Designing a minibinder against a sugar phosphate isomerase/epimerase

The target was a sugar phosphate isomerase/epimerase from Oscillospiraceae.

Target sequence: MQSAHAGVWRLLSGLPLQYSVHTPVWDINLTSENAQARQAAIDAYRSSIVFAAAVHAEHVVIHPGFCYASVFRKETARKRAAQAIEELCRFNAPYRVPLLVENVGTAKTSIFTQEEYIGFIEGFGGRIGSLLDVGHAHLCGWDLPQTIGRLNPYLFAVHFHDNNGDEDFHLPIGEGSIPWPSVYRSLRECRPELRLVLEYEIGTPMKKLIEGSALLARAFPNEFGLPRPASGFGS

Starting binder sequence: GSFKVNLKYDASLDRFLISIREEDDNGSQKIEFVLPKPPSNFEKIEKLAKKLQKALNDDDESALESLTVEDFI

Co-folded model of the target and the binder:
Amino acid sequence: MQSAHAGVWRLLSGLPLQYSVHTPVWDINLTSENAQARQAAIDAYRSSIVFAAAVHAEHVVIHPGFCYASVFRKETARKRAAQAIEELCRFNAPYRVPLLVENVGTAKTSIFTQEEYIGFIEGFGGRIGSLLDVGHAHLCGWDLPQTIGRLNPYLFAVHFHDNNGDEDFHLPIGEGSIPWPSVYRSLRECRPELRLVLEYEIGTPMKKLIEGSALLARAFPNEFGLPRPASGFGS
Amino acid sequence: GSFKVNLKYDASLDRFLISIREEDDNGSQKIEFVLPKPPSNFEKIEKLAKKLQKALNDDDESALESLTVEDFI
Repeated sequence: MQSAHAGVWRLLSGLPLQYSVHTPVWDINLTSENAQARQAAIDAYRSSIVFAAAVHAEHVVIHPGFCYASVFRKETARKRAAQAIEELCRFNAPYRVPLLVENVGTAKTSIFTQEEYIGFIEGFGGRIGSLLDVGHAHLCGWDLPQTIGRLNPYLFAVHFHDNNGDEDFHLPIGEGSIPWPSVYRSLRECRPELRLVLEYEIGTPMKKLIEGSALLARAFPNEFGLPRPASGFGS
Repeated sequence: GSFKVNLKYDASLDRFLISIREEDDNGSQKIEFVLPKPPSNFEKIEKLAKKLQKALNDDDESALESLTVEDFI
């Protein structure tokens, strides 16, 4: 565990705050072709689960892996992702921290099509949940309303940001090409404990985040004002 | 180390979130937490995020200790 995270924990210890954890993202990949690199990624994610348990985090967000080169087979990557996440689920048994698997990547680098991601989430039978990143789904050409509807029983959180279908820019809502009205309609039919998080690029002006919060408040008026735990596997 | 502090918003809670990520050799794990009050002074929230980032990047234990529950509530 990095000393900086321990320092943050020390500072905030005893405060009645809601925490969440995201596993490491730089230069780490559950689906690396090299078996030792895959194990190192699994070990790092195990450490994130332990940290999350210690801070009573609401959940841990996991990247399932990427397929960075066209010579690598995505079917093999999906098998490796399933094996790695099965191991993480077993490791997590005594900690019971909700694990959420996020769709990541572009059309080139994602290990999943829309149907493969949905099937992957369903295949764990409630032992994992979904964090749907709508920006990543848009980059992959997924049918967002259909994906949201199909994931609903397993959907715990949604990350909101925009792009033009080419690069993962994390733009403010409305500055790309995502069809927001249909996304909002589909999400309004999901369970009320669903987390709806704006995730703009670091350095985006605060006024853009404020404007985005107003957009979401108008789009989801029945979500306003009440904190809800997002966790709850097995429901 | 090198830390990035980002602000997010969760509409289901009507709360801003602070997200902390270390960008050095050993980490890119993020811890996020919910600010416990609804946003009423956006300038104060932005200043809090910048103050936290600076304290983390400076490894300033005194500044980190001076960030009390009142700064977050």

All structures and outcomes here, whether gains, losses or ties, were computed rather than measured.

Candidate 1 made the binder changes D10F and N26S. Asp10, in the first strand, formed a salt bridge with target Arg195 and hydrogen-bonded to the Leu196 backbone; loop residue Asn26 grazed target Gln2. Predicted affinity decreased sharply. The binder could not be placed reliably, possibly because phenylalanine cannot replace aspartate's polar bonds.

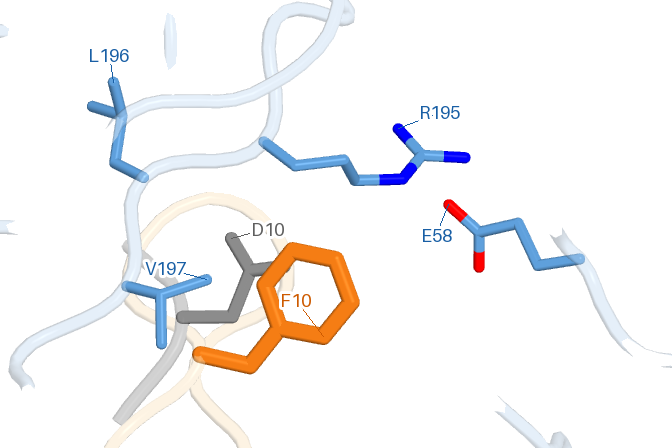
D10F beside target Arg195, Leu196 and Val197, with the old side chain gray, the new one orange and target residues blue. Only one of the repeated predictions is pictured each time, with dashes for its possible hydrogen bonds; the text goes by what most predictions agree on, which may be fewer bonds.

Candidate 2 combined L13I, F33L and F72I. Loop residues Leu13 and Phe72 touched target Arg195/Pro227 and Leu15, respectively, while third-strand Phe33 lay against target Leu12, Leu17 and Tyr19. Predicted affinity held steady. Leu33 kept those partners, suggesting that a ring was dispensable; Ile13 made weaker contact, and Ile72 shifted to target Leu17.

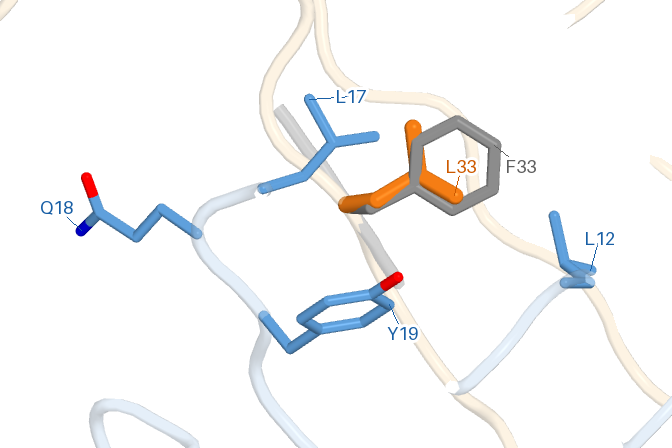
F33L beside target Leu12, Leu17 and Tyr19.

Candidate 3 paired Y9F with I45V. First-strand Tyr9 shared a backbone hydrogen bond with target Leu198 and also touched Leu209 and Ser213; helical Ile45 had no lasting contact. Predicted affinity was essentially unchanged. Phe9 retained target Leu198 and Ser213, so the hydroxyl seemed unnecessary, and Val45 reached target Met206.

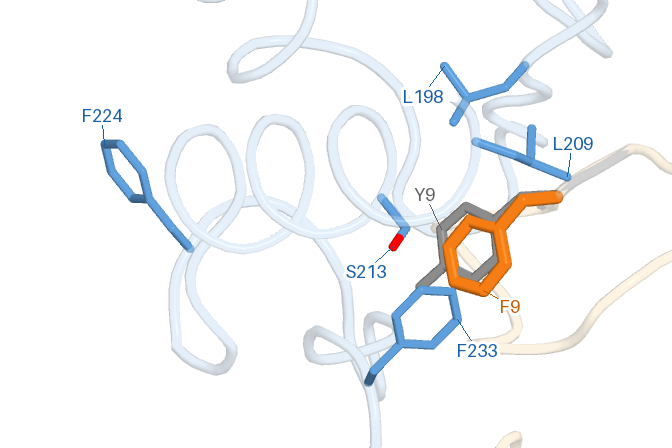
Y9F beside target Leu198, Leu209 and Ser213.

Candidate 4 introduced D14F, E22H and F72K. In the second strand, Asp14 met target Phe224 and Glu22 brushed target Ala4; Phe72 rested on target Leu15. The effect on predicted affinity was neutral. Lys72 made no stable contact and binder Ser28 lost its hydrogen bonds, perhaps offset by new packing on target Trp9.

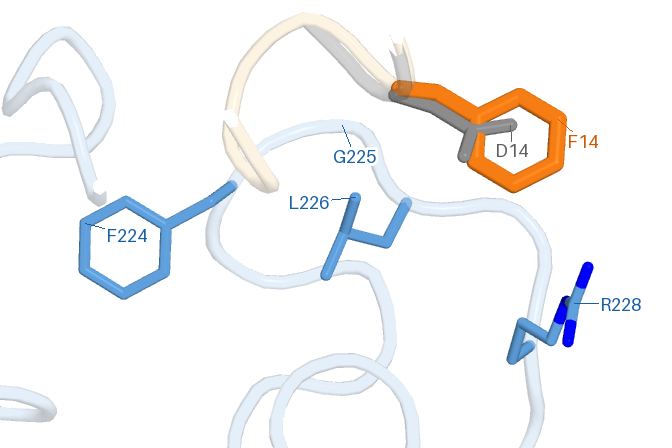
D14F beside target Phe224 and Leu226.

Candidate 5 made K8R and K30R, replacing strand lysines that both formed salt bridges with target Glu199. Predicted affinity stayed level. Both arginines kept the bridges, as their positive charge would suggest.

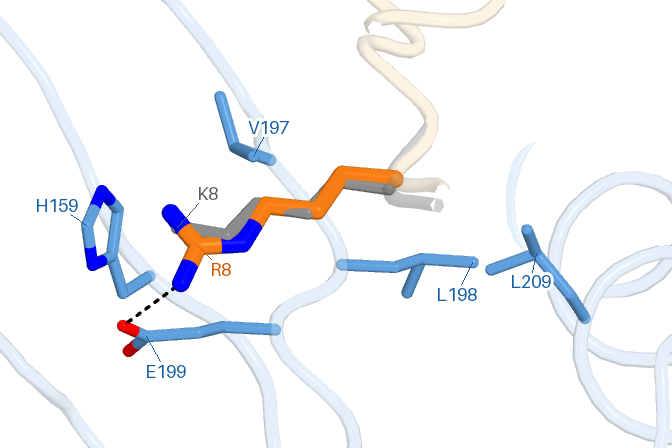
K8R beside target Val197 and Glu199.

Candidate 6 carried L13D and V69K. Leu13 lay against target Arg195 and Pro227, and helical Val69 skimmed target Leu15. Little happened to predicted affinity. Asp13 traded packing for a salt bridge with Arg195, possibly an even exchange, while Lys69 found no regular partner.

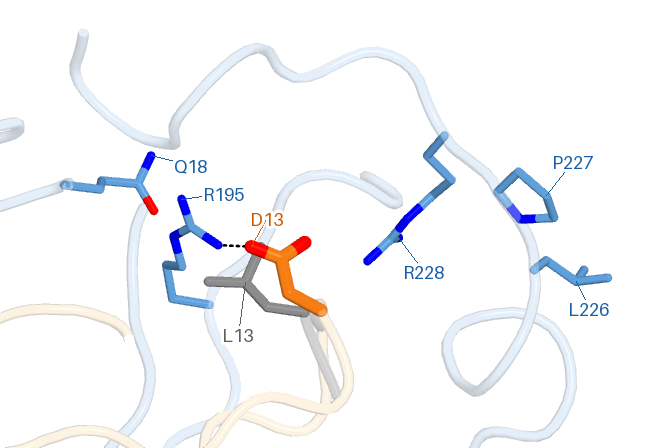
L13D beside target Arg195 and Pro227.

Candidate 7 combined L13H, at that same loop position, with E32Q and L67V. Third-strand Glu32 paired its backbone with target Ser20, and helical Leu67 touched target Leu11. A large decrease in predicted affinity followed. No dependable complex emerged, leaving the cause unresolved.

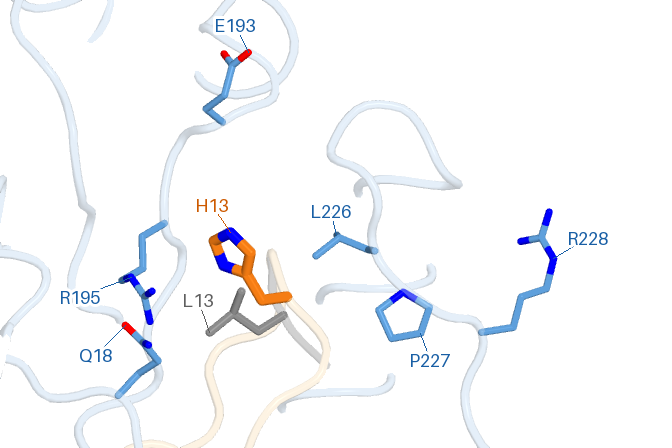
L13H beside target Arg195 and Pro227.

Candidate 8 applied G27L and I31L to the starting binder, still the best design so far. Loop residue Gly27 had no consistent contact, while third-strand Ile31 sat against target Tyr19 and Phe51. Predicted affinity increased, and both changes were carried forward. Leu31 additionally reached target Trp9 and Ser13, binder Phe3 and Ile20 also met that tryptophan, and Leu27 grazed target Pro24. Leucine's shape may have fitted this aromatic patch better, although neither change was tested alone.

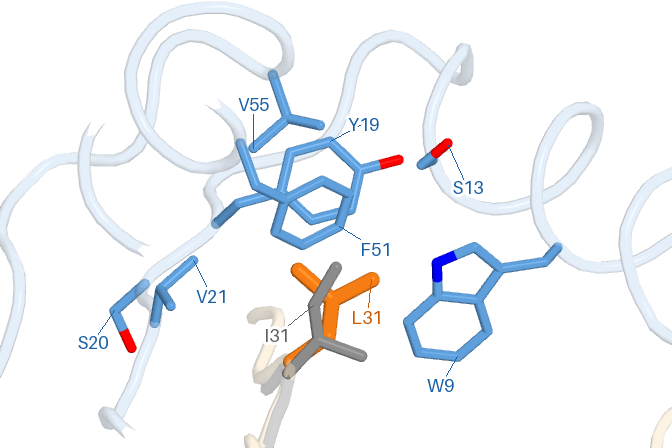
I31L beside target Trp9, Ser13, Tyr19 and Phe51.

Candidate 9 made Y9L and Q29G. Tyr9 contacted target Leu198, Leu209, Ser213 and Phe233; third-strand Gln29 lay against target Val21, Pro24 and Phe51 and hydrogen-bonded to Ser48. Predicted affinity decreased steeply, and the binder's placement became uncertain. Removing a ring and an entire side chain plausibly left both sites underfilled.

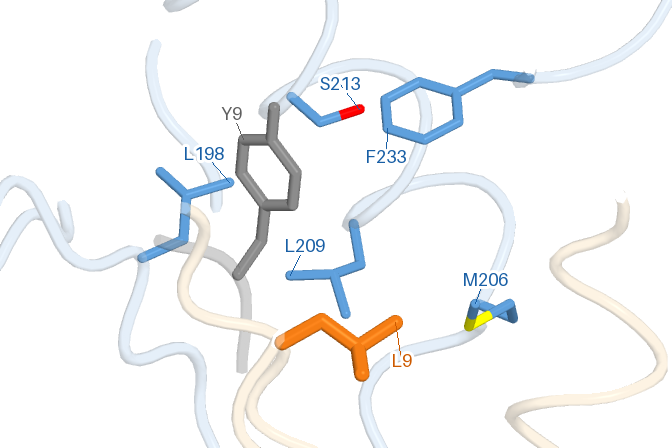
Y9L, overlaid on the earlier design's pose, beside target Leu198, Leu209 and Ser213.

Candidate 10 introduced E32Y and P39Y. Glu32 bonded through its backbone to target Ser20, and loop residue Pro39 touched target Phe233. The decrease in predicted affinity was large. Tyr32 kept the bond, but Tyr39 lost contact, and binder Asp10 lost its hydrogen bond to target Leu196. Removing either the charge or the rigid proline might have shifted the binder.

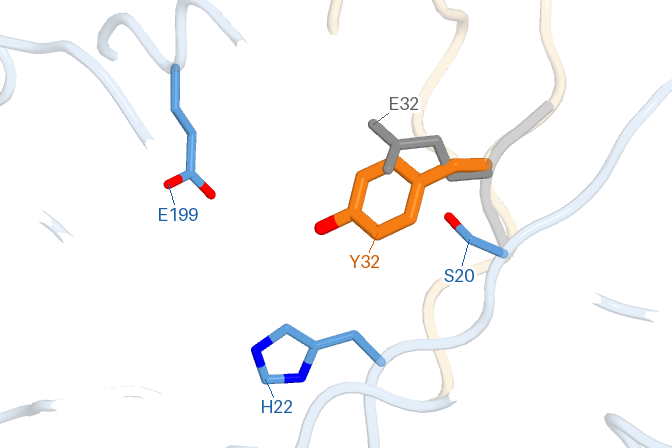
E32Y beside target Ser20, His22 and Glu199.

Candidate 11 paired K8I with L31F. Lys8 bridged to target Glu199, while Leu31 sat among target Trp9, Ser13, Tyr19 and Phe51. Predicted affinity decreased greatly. No trustworthy arrangement was found; a lost salt bridge, crowding by the larger ring, or both could be responsible.

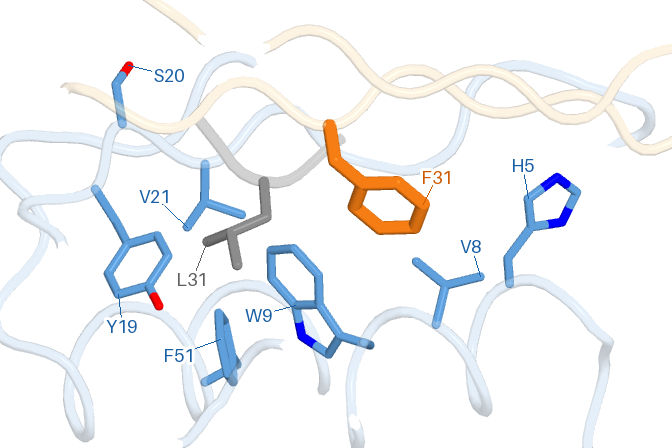
L31F beside target Trp9, Tyr19 and Phe51.

Candidate 12 carried S2T and E32D. Ser2, near the binder's amino terminus, lacked a steady partner, and Glu32 paired with target Ser20. Predicted affinity scarcely moved. Asp32 preserved both backbone bond and negative charge, which may explain the tolerance.

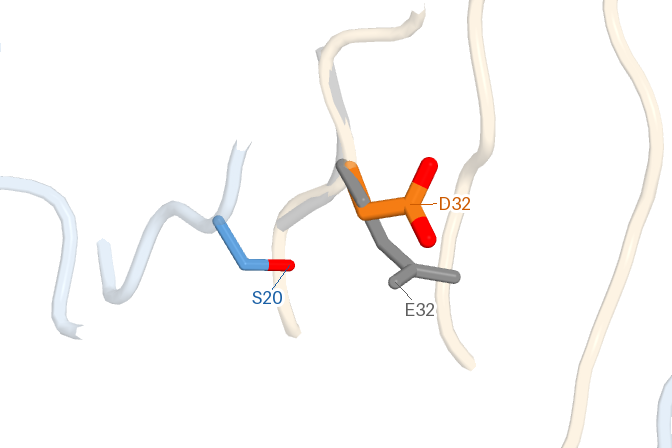
E32D beside target Ser20.

Candidate 13 combined I20V, Q29R and F42P. Second-strand Ile20 touched target Trp9 and Leu12, Gln29 hydrogen-bonded to target Ser48, and helical Phe42 covered target Met206 and Ile210. Predicted affinity remained similar. Val20 lost the tryptophan contact, and binder Ser28 its hydrogen bonds. However, Pro42 kept both partners, and Arg29 retained most packing while bonding to target Ser47, so another long polar residue apparently fitted there.

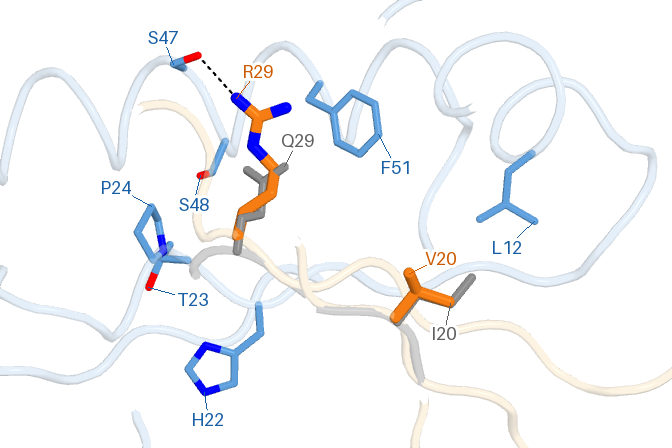
Q29R and I20V beside target Leu12, Pro24, Ser47, Ser48 and Phe51.

Candidate 14 made K30S, F33M and E46D. Lys30 paired its backbone with target His22 and bridged to Glu199; Phe33 touched target Leu12, Leu17 and Tyr19; helical Glu46 brushed target Met206. Predicted affinity increased, making this the best design so far. Ser30 kept only the backbone bond, suggesting that its predecessor's salt bridge was expendable. Met33 retained target Leu17 and Tyr19, Asp46 settled against target Met206, and binder Glu22 gained a hydrogen bond to target Trp9. Smaller or more flexible side chains may together have improved the fit.

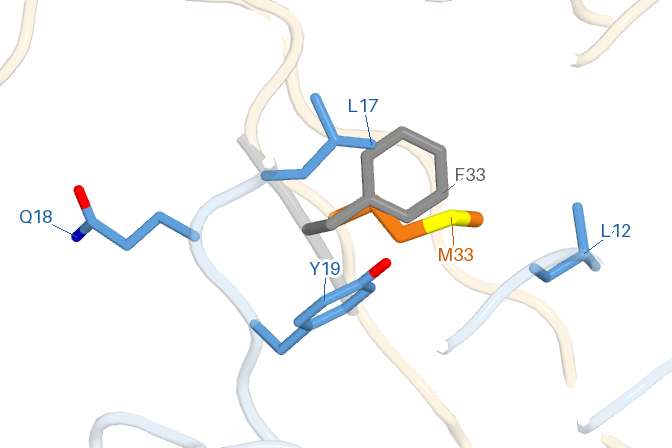
F33M beside target Leu12, Leu17 and Tyr19.

Candidate 15 added E22R and I45T to that design. Glu22 hydrogen-bonded to target Ser3 and Trp9, and Ile45 now touched target Met206. Predicted affinity decreased. Arg22 bonded to target His5 instead, and Thr45 still met the methionine. Arginine cannot accept a hydrogen bond from tryptophan, and threonine offers less nonpolar surface; either could have mattered.

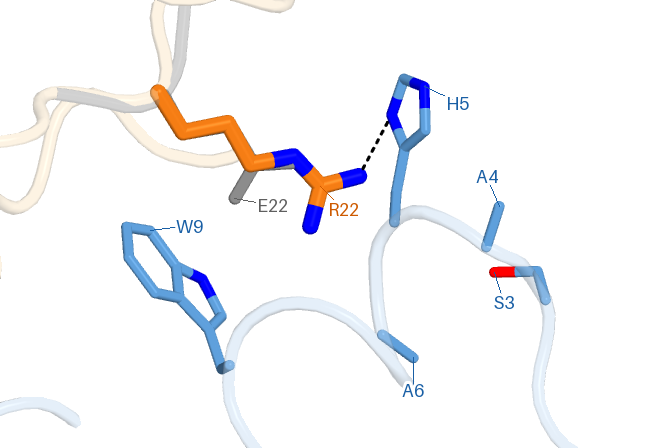
E22R beside target Ser3, His5 and Trp9.

Candidate 16 introduced S28E and L56V. Third-strand Ser28 hydrogen-bonded to the backbone of target Val25 and Trp26, while helical Leu56 touched target Val8. There was a large decrease in predicted affinity. Val56 kept its contact, but Glu28 lost the bonds. Since candidates 4 and 13 had tolerated that loss, glutamate's bulk or charge, or valine's poorer fit in a helix, may have contributed.

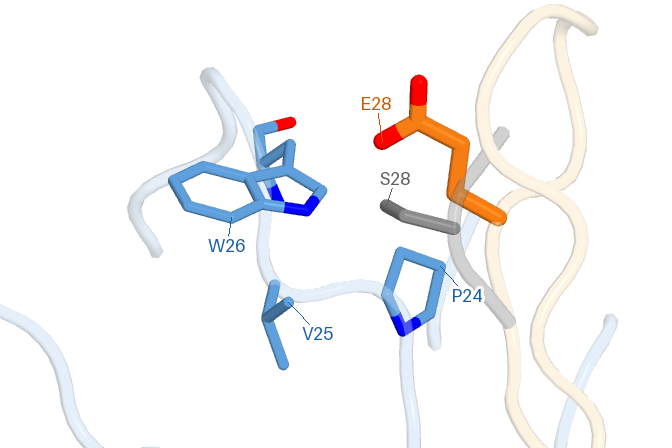
S28E beside target Pro24, Val25 and Trp26.

Candidate 17 combined K8R, Y9D and F72N. Lys8 bridged to target Glu199, Tyr9 lay against target Leu198 and Ser213, and Phe72 touched target Leu12 and Leu15. Predicted affinity decreased sharply, with no reliable complex modelled. K8R and other replacements of Phe72 had been tolerated earlier, making the acid at position 9 the likeliest cause.

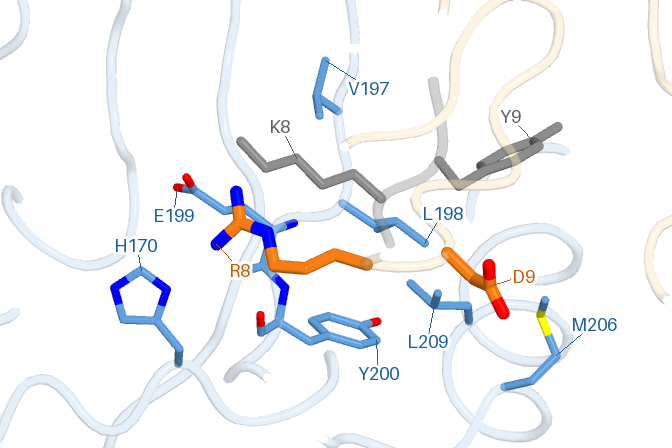
Y9D and K8R, overlaid on the earlier design's pose, beside target Leu198, Glu199 and Leu209.

The best design overall was candidate 14, carrying G27L, K30S, I31L, F33M and E46D, with a confidently modelled interface and higher predicted affinity than the start.

Final sequence: GSFKVNLKYDASLDRFLISIREEDDNLSQSLEMVLPKPPSNFEKIDKLAKKLQKALNDDDESALESLTVEDFI

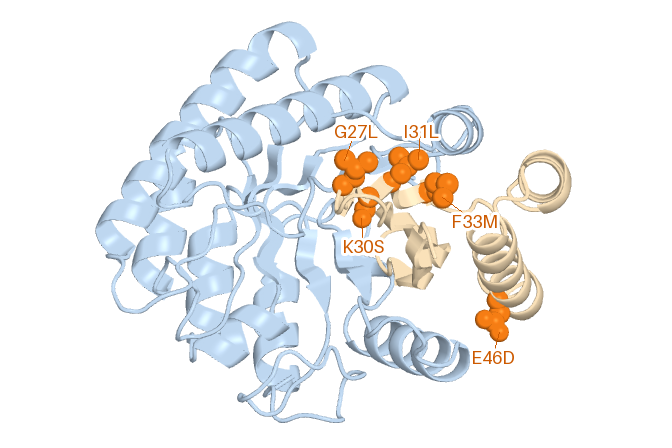
The final complex, with the target pale blue, the binder pale orange and side chains that differ from the start as orange spheres.

The predictions favored a binder whose strands paired with the target backbone in two places: binder positions 30, 32 and 34 with target His22, Ser20 and Gln18, and position 9, helped by loop position 11, with target Leu198 and Leu196. Because changes always came in groups, the side-chain preferences remain inferences.

Along the third strand, the favored pattern was serine at 28 and 30, a long polar residue at 29, leucine at 31 against the target's aromatic patch, an acid at 32 and a nonpolar residue such as methionine at 33. The first strand fared best with a positive charge at 8 for target Glu199, an aromatic ring at 9 and aspartate at 10 for target Arg195. Glutamate at 22 appeared to suit target Trp9. The predictions argued against losing the ring at 9, replacing the charges at 8 or 10 with nonpolar groups, neutralizing 32, or adding bulk at 28 or 31.